The target is a T9SS type A sorting domain-containing protein from an Ignavibacteria bacterium.

Target sequence, possibly a single domain: MIGTPDNFSLTQNYPNPFNPSTKISYSIPSEGKVSLSIFDMTGKEVKSLVNSVQTAGYYSVSFDGSSLASGVYYYRVTVTGQNNFVATRKMLLVK

Starting nanobody, numbered sequentially rather than by an antibody scheme: QVQLQESGGGLVQAGGSLRLSCAASGRTSSIAVMAWFRQTPGKEREFVAAIDWDDNYTLYADSVKGRLTISRGNAKNTVSLQMNVLKPDDTAVYYCAALEAYLPLIYSYWGQGTQVTVSS

Folding the sequences together gives this model.
């Protein structure tokens, strides 16, 4: 049976490369404040996808890059709670 | 830790060229992006150009597009900034910087800077 995740995770977006949409998936084993944001190569945040308290579970969030230029972008999840987690991955937008 | 060392700055007349180089040493496997920033006295540090370490995608500030070119250097763990058709407005201290892949997605490592002066 699928239950509460045992571990934090941030997976590679799919599709990747993407045009112009992709999905970003993560899991949290306990409740926390979740921030999922997209950054460009200058380190500037270009989009905030999640910024809220979330319960333990598996999550998938759609991202639409239609307003962004082709190139390399980073997505970072931060979870603050009883246990903390931070992870960053690279995605490639090819329009 | 990562250490960055710039070279190649100097004095040049308007319309001239220079090539800056930056060498990275230490734990270079953590680098995601290498970039150049510049700063004139009394102003905030300004982004110039960046290159993704693994895939070599580049990004340029609009003010330098077409004149400045960032690339991987011939030597291991180096990047170069080829600066052509220089203008007095390009006068600044140029800093090499590195963005780590892990955290906090900011440029955590900086060189000491190299002065570029463009005379009219």
């Amino acid at each position: 049976m699928i239950g509460t995740p045992d571990n934090f995770s941030l997976t590679q977006n799919y599709p990747n490369p993407f045009n112009p949409s992709t999905k970003i998936s993560y899991s949290i084993p306990s409740e926390g404040k979740v921030s999922l944001s997209i950054f460009d190569m200058t380190g500037k945040e270009v989009k905030s996808l999640v910024n809220s308290v979330q319960t333990a579970g598996y999550y998938s969030v759609s991202f639409d890059g239609s307003s962004l230029a082709s190139g390399v972008y980073y997505y970072r999840v931060t979870v603050t709670g009883q246990n903390n987690f931070v992870a960053t991955r690279k995605m490639l937008l090819v329009k | 830790q990562v250490q960055l060392q710039e070279s190649g700055g100097g004095l040049v007349q308007a319309g001239g060229s220079l090539r800056l180089s930056c060498a990275a040493s230490g734990r270079t496997s953590s680098i995601a992006v290498m970039a150049w920033f510049r700063q004139t006295p009394g102003k905030e540090r300004e982004f110039v150009a960046a290159i993704d370490w693994d895939d070599n995608y580049t990004l340029y500030a609009d003010s330098v597009k077409g004149r400045l070119t960032i690339s991987r250097g011939n030597a291991k763990n180096t990047v170069s900034l080829q600066m052509n058709v220089l203008k007095p407005d390009d006068t600044a201290v140029y800093y090499c910087a590195a963005l780590e892949a892990y955290l906090p997605l900011i440029y955590s490592y900086w060189g000491q800077g190299t002065q570029v002066t463009v005379s009219s």

All structures and binding outcomes here were computed, not measured.

## Variant 1: D52G, D55N

Both CDR2 aspartates formed salt bridges with target K90, and D52 also touched target V72 and hydrogen-bonded to Y74. This variant was predicted to bind far worse. No reliable pose emerged, plausibly because both negative charges holding the lysine were gone.

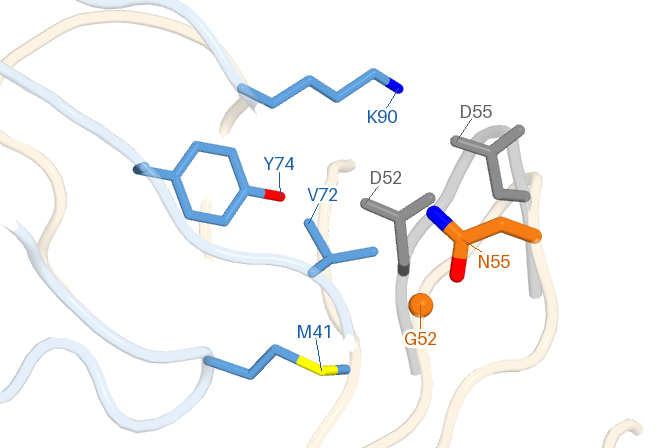
D52G and D55N near target V72, Y74 and K90, with old side chains gray, new ones orange and target residues blue. Here and below, any dashes link polar atoms that lie close in one sampled model; a bond that most other predictions lack is treated as absent in the text.

## Variant 2: A101T, L103I

In CDR3, A101 grazed target T88 and L103 rested on target V86. The swaps left the modelled grip about the same. I103 kept the V86 contact, as suits a similar hydrophobe, while T101 found no lasting partner and binder A32 lost target Y74. The starting sequence remained the working design.

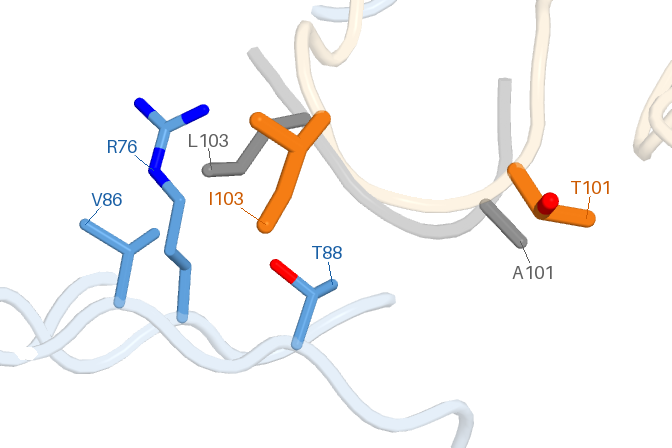
A101T and L103I near target R76, V86 and T88.

## Variant 3: D54N, L59F

Consider CDR2's D54, which brushed target K90, and L59, which lay against target M41. Swapping them lowered predicted affinity sharply, with no dependable pose. Lost charge near the lysine or a ring crowding the methionine could be responsible.

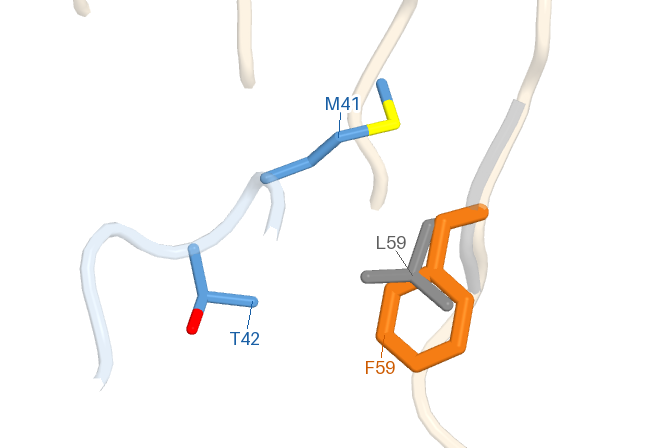
L59F near target M41 and T42, overlaid on the earlier design's pose.

## Variant 4: V33F, D52T

V33 in CDR1 leaned on target Y74, while D52 engaged target V72, Y74 and K90. The short version: likely much worse binding. The pose was uncertain. Threonine cannot form a salt bridge, and phenylalanine may have been too large beside Y74.

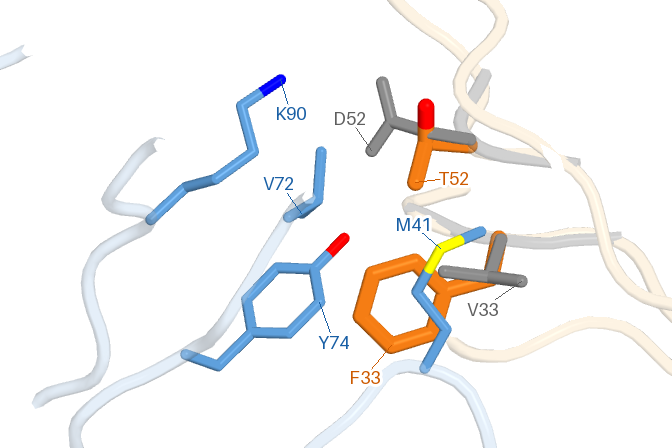
V33F and D52T near target V72, Y74 and K90, overlaid on the earlier design's pose.

## Variant 5: L103R, L105P

L103 touched target V86, and L105 nestled among target F39, Y74, R76 and T88. These swaps barely altered predicted affinity and were not kept. R103 made a backbone hydrogen bond to target T88, and binder P104 settled against target R76. However, P105 retained only F39, and binder A32 and D52 lost their Y74 interactions, so gains and losses may have cancelled.

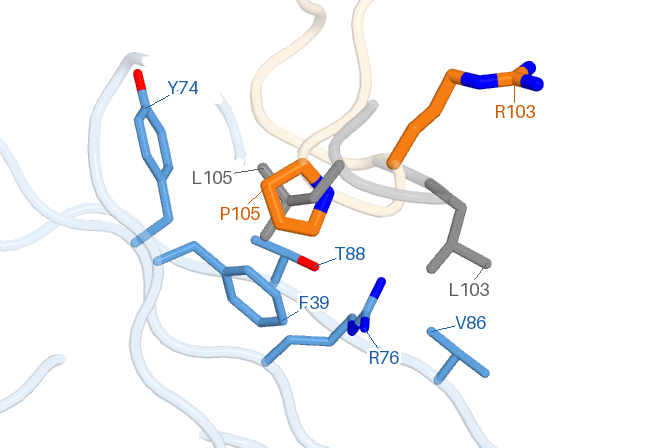
L103R and L105P near target F39, Y74, R76, V86 and T88.

## Variant 6: L59F, Y102N

L59 sat against target M41, and Y102 in CDR3 skimmed target T88. The modelled interface bound far worse, without a trustworthy pose. Both variants containing L59F fared badly, casting suspicion on the bulkier ring, though it was never tested alone.

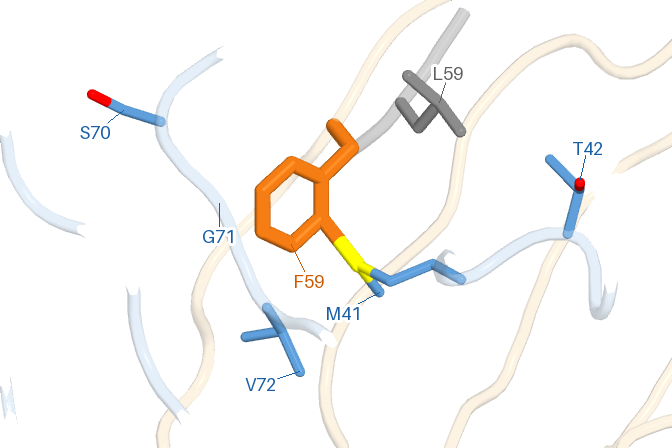
L59F near target M41, T42 and V72.

## Variant 7: P104K, L105P

P104 only brushed target R76, while L105 contacted target F39, Y74, R76 and T88. The swaps tightened the predicted grip, and this became the working design.

K104 lay against R76, presumably through its hydrocarbon stem, since both are positive. P105 held F39, Y74 and R76. L105P had brought no net gain alongside L103R, so moving the proline along by one position may be what suited the loop, whose residues 101 and 103 now made backbone hydrogen bonds to the target.

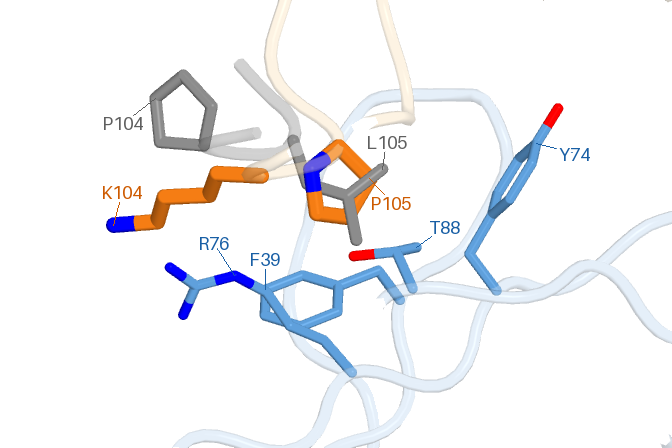
P104K and L105P near target F39, Y74, R76 and T88.

## Variant 8: Y57T, L59S

Consider Y57 in CDR2, which covered target V72 and L92, and L59, which met target M41. Relative to the working design, predicted affinity fell steeply, and no reliable pose remained. Small polar side chains probably left this hydrophobic patch uncovered.

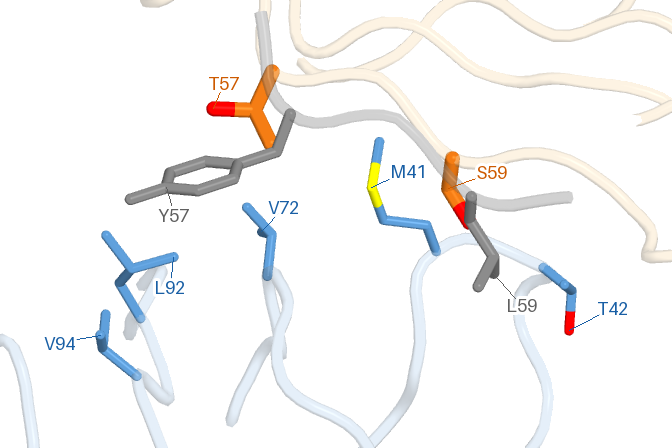
Y57T and L59S near target M41, V72 and L92.

## Variant 9: L103W, Y107M

L103 made backbone hydrogen bonds to target R76 and T88. Y107, also in CDR3, touched target M41 and T42 and hydrogen-bonded to the M41 backbone. In short, binding was likely far worse.

W103 merely grazed R76, and M107, lacking a hydroxyl, had no stable contact. Binder K104 and P105 lost target R76 and F39, respectively. Despite new contacts from binder Y57 and I106, CDR3 seemed to have lost its seating.

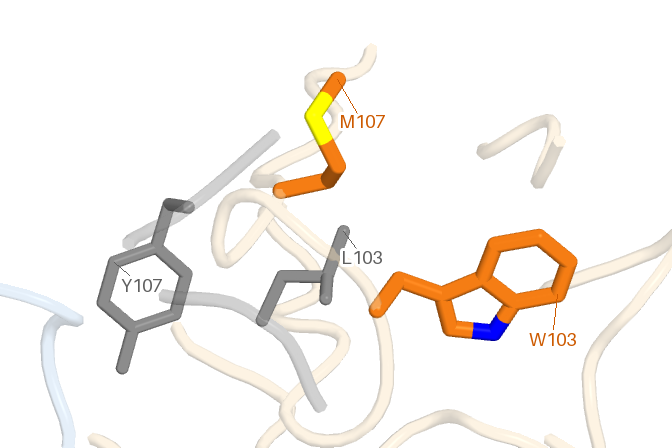
L103W and Y107M with the old binder overlaid on the new pose, and no target residue near enough to draw.

## Variant 10: D55N, Y57H

D55 paired with target K90, and Y57 lay on target V72 and L92. The swaps decreased computed affinity. H57 preserved both contacts, but neutral N55 only brushed V72. Binder D54 picked up a salt bridge to K90, which may have cushioned the loss.

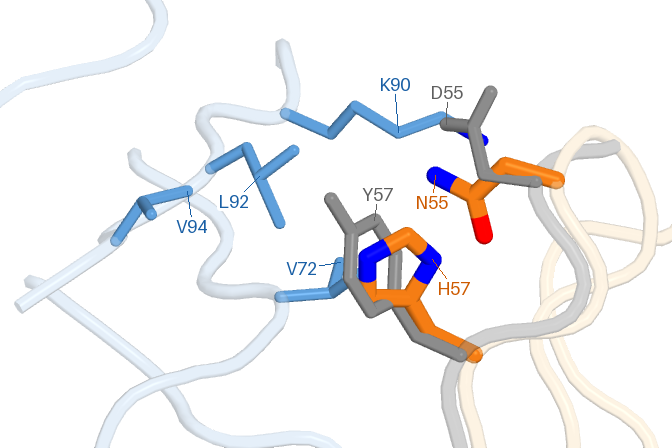
D55N and Y57H near target V72, K90 and L92.

## Variant 11: A50L, L99R

A50 in CDR2 lightly touched target M41, and L99 in CDR3 skimmed target M41 and G43. The variant was expected to bind far worse and had no convincing pose. Extra bulk or a poorly solvated charge beside the methionine could explain this.

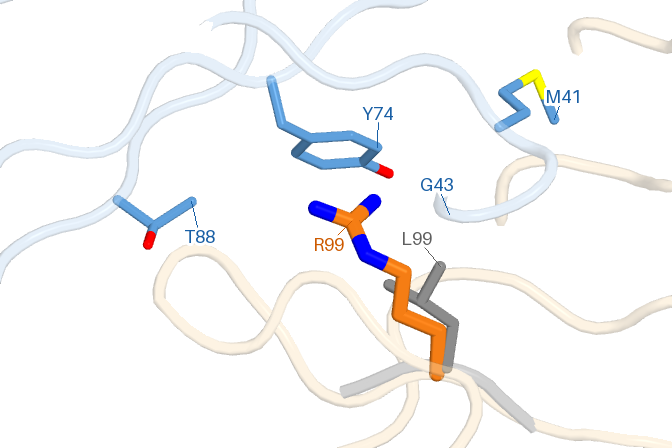
L99R near target M41, G43 and Y74, overlaid on the earlier design's pose.

## Variant 12: D54W, A101Y

D54 grazed target K90, while A101 touched target Y74 and made a backbone hydrogen bond to target T88. The swaps loosened the modelled grip. Both aromatics simply repeated the old contacts. Binder Y57 gained target G71, but D52 lost target V72 and P105 lost target Y74, suggesting that the added bulk nudged neighbours aside.

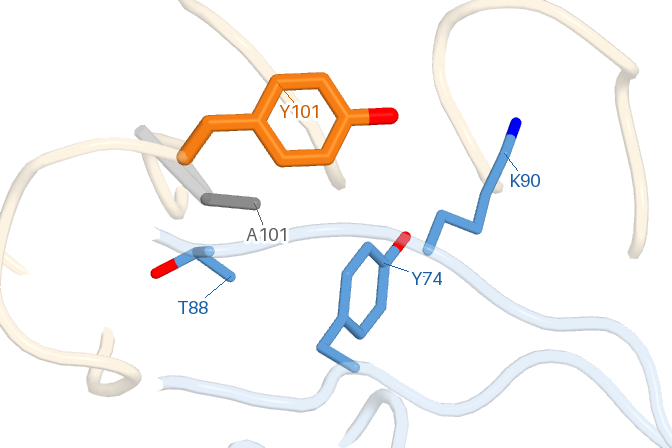
A101Y near target Y74, T88 and K90.

## Variant 13: D52R, Y57V

Consider D52, which engaged target V72, Y74 and K90, and Y57, which covered target V72 and L92. Predicted affinity dropped greatly, and the pose was unresolved. Arginine would be expected to repel K90, and valine offers less reach than tyrosine.

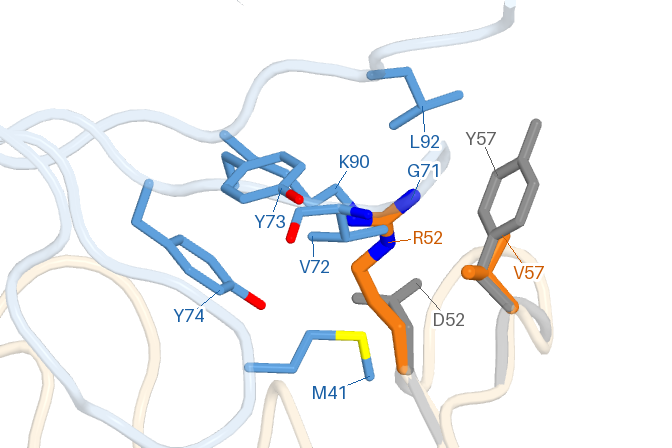
D52R and Y57V near target V72, Y74, K90 and L92, overlaid on the earlier design's pose.

## Variant 14: L99M, L103R

L99 skimmed target M41 and G43, and L103 made backbone hydrogen bonds to target R76 and T88. The short version: likely far better binding, and a new working design.

M99 lightly touched M41, T42 and G43, while R103 kept only the R76 bond. Binder A101 lost its T88 bond and P105 lost target Y74, but binder Y102 now lay against target Y74 and K90. That repositioning may explain the gain, though neither swap can be credited alone.

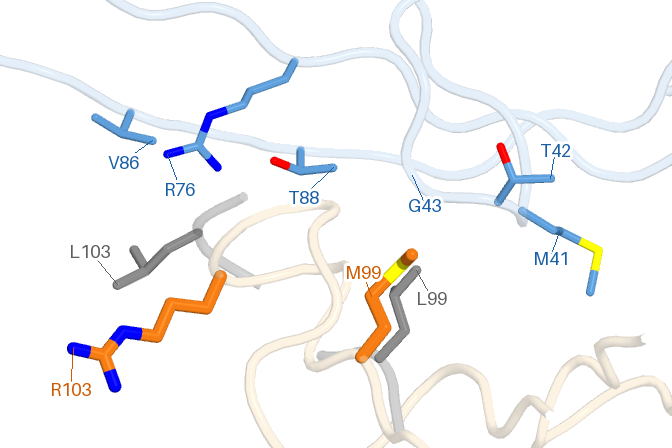
L99M and L103R near target M41, T42, G43, R76 and T88.

## Variant 15: W53L, I106T

Neither W53 in CDR2 nor I106 in CDR3 had a persistent target contact. The swaps increased predicted affinity and entered the working design. L53 still touched nothing consistently, and T106 just reached target G43. The benefit was probably indirect, as binder D54 gained a salt bridge to target K90 and P105 regained target Y74.

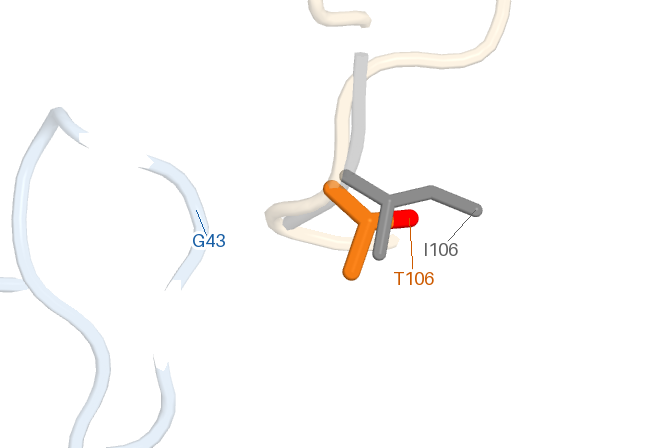
I106T near target G43.

## Variant 16: D52N, A101V

D52 hydrogen-bonded to target Y74 and formed a salt bridge with target K90, while A101 rested on Y74. The modelled interface bound far worse.

N52 kept the hydrogen bond but lost the salt bridge. V101 kept Y74 and added a backbone bond to target T88, yet binder Y102 lost Y74 and K90, and A50 lost target M41. The missing charge is a likely cause, although valine may also have displaced Y102.

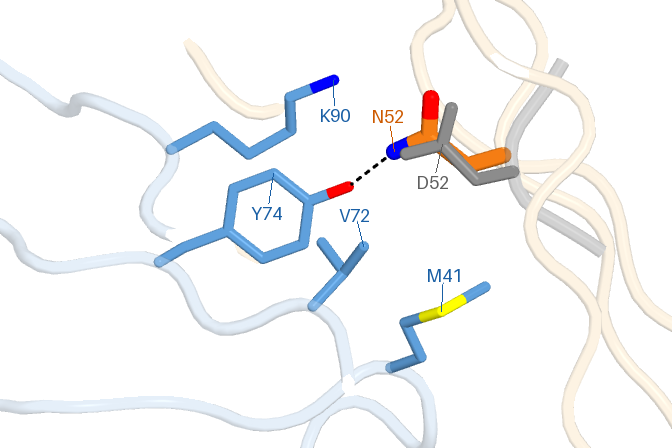
D52N near target V72, Y74 and K90.

## The resulting design

Variant 15 was the best overall, carrying W53L, L99M, L103R, P104K, L105P and I106T. It had a confidently modelled interface and was predicted to bind far better than the start.

Final sequence: QVQLQESGGGLVQAGGSLRLSCAASGRTSSIAVMAWFRQTPGKEREFVAAIDLDDNYTLYADSVKGRLTISRGNAKNTVSLQMNVLKPDDTAVYYCAAMEAYRKPTYSYWGQGTQVTVSS

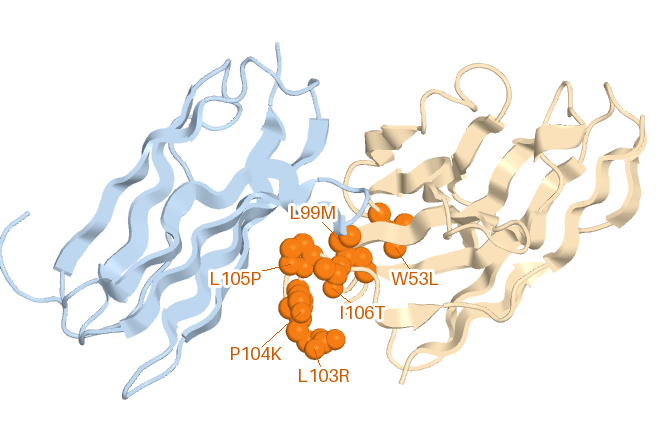
The final complex, with the target pale blue, the binder pale orange and side chains that differ from the start as orange spheres.

## What this target wants

The predictions favor acidic side chains around target K90, supplied by binder D52, D54 and D55. Every variant that replaced one fared worse, always with a second swap present.

They also favor hydrophobic cover for target M41, T42 and V72, from binder F47, A50, Y57 and L59, with Y107 hydrogen-bonding to the M41 backbone. Around target Y74, they favor compact binder residues at 33 and 101 beside aromatic Y102. Binder R103, K104 and P105 met target R76 through backbone bonding and packing, with the proline also covering target F39, Y74 and T88.

The modelled results argue against removing or reversing the CDR2 charges, shrinking binder Y57, L59 or Y107, adding bulk at 33, 50, 59 or 101, and placing arginine at 99. Because all swaps came in pairs, each of these cautions is an inference.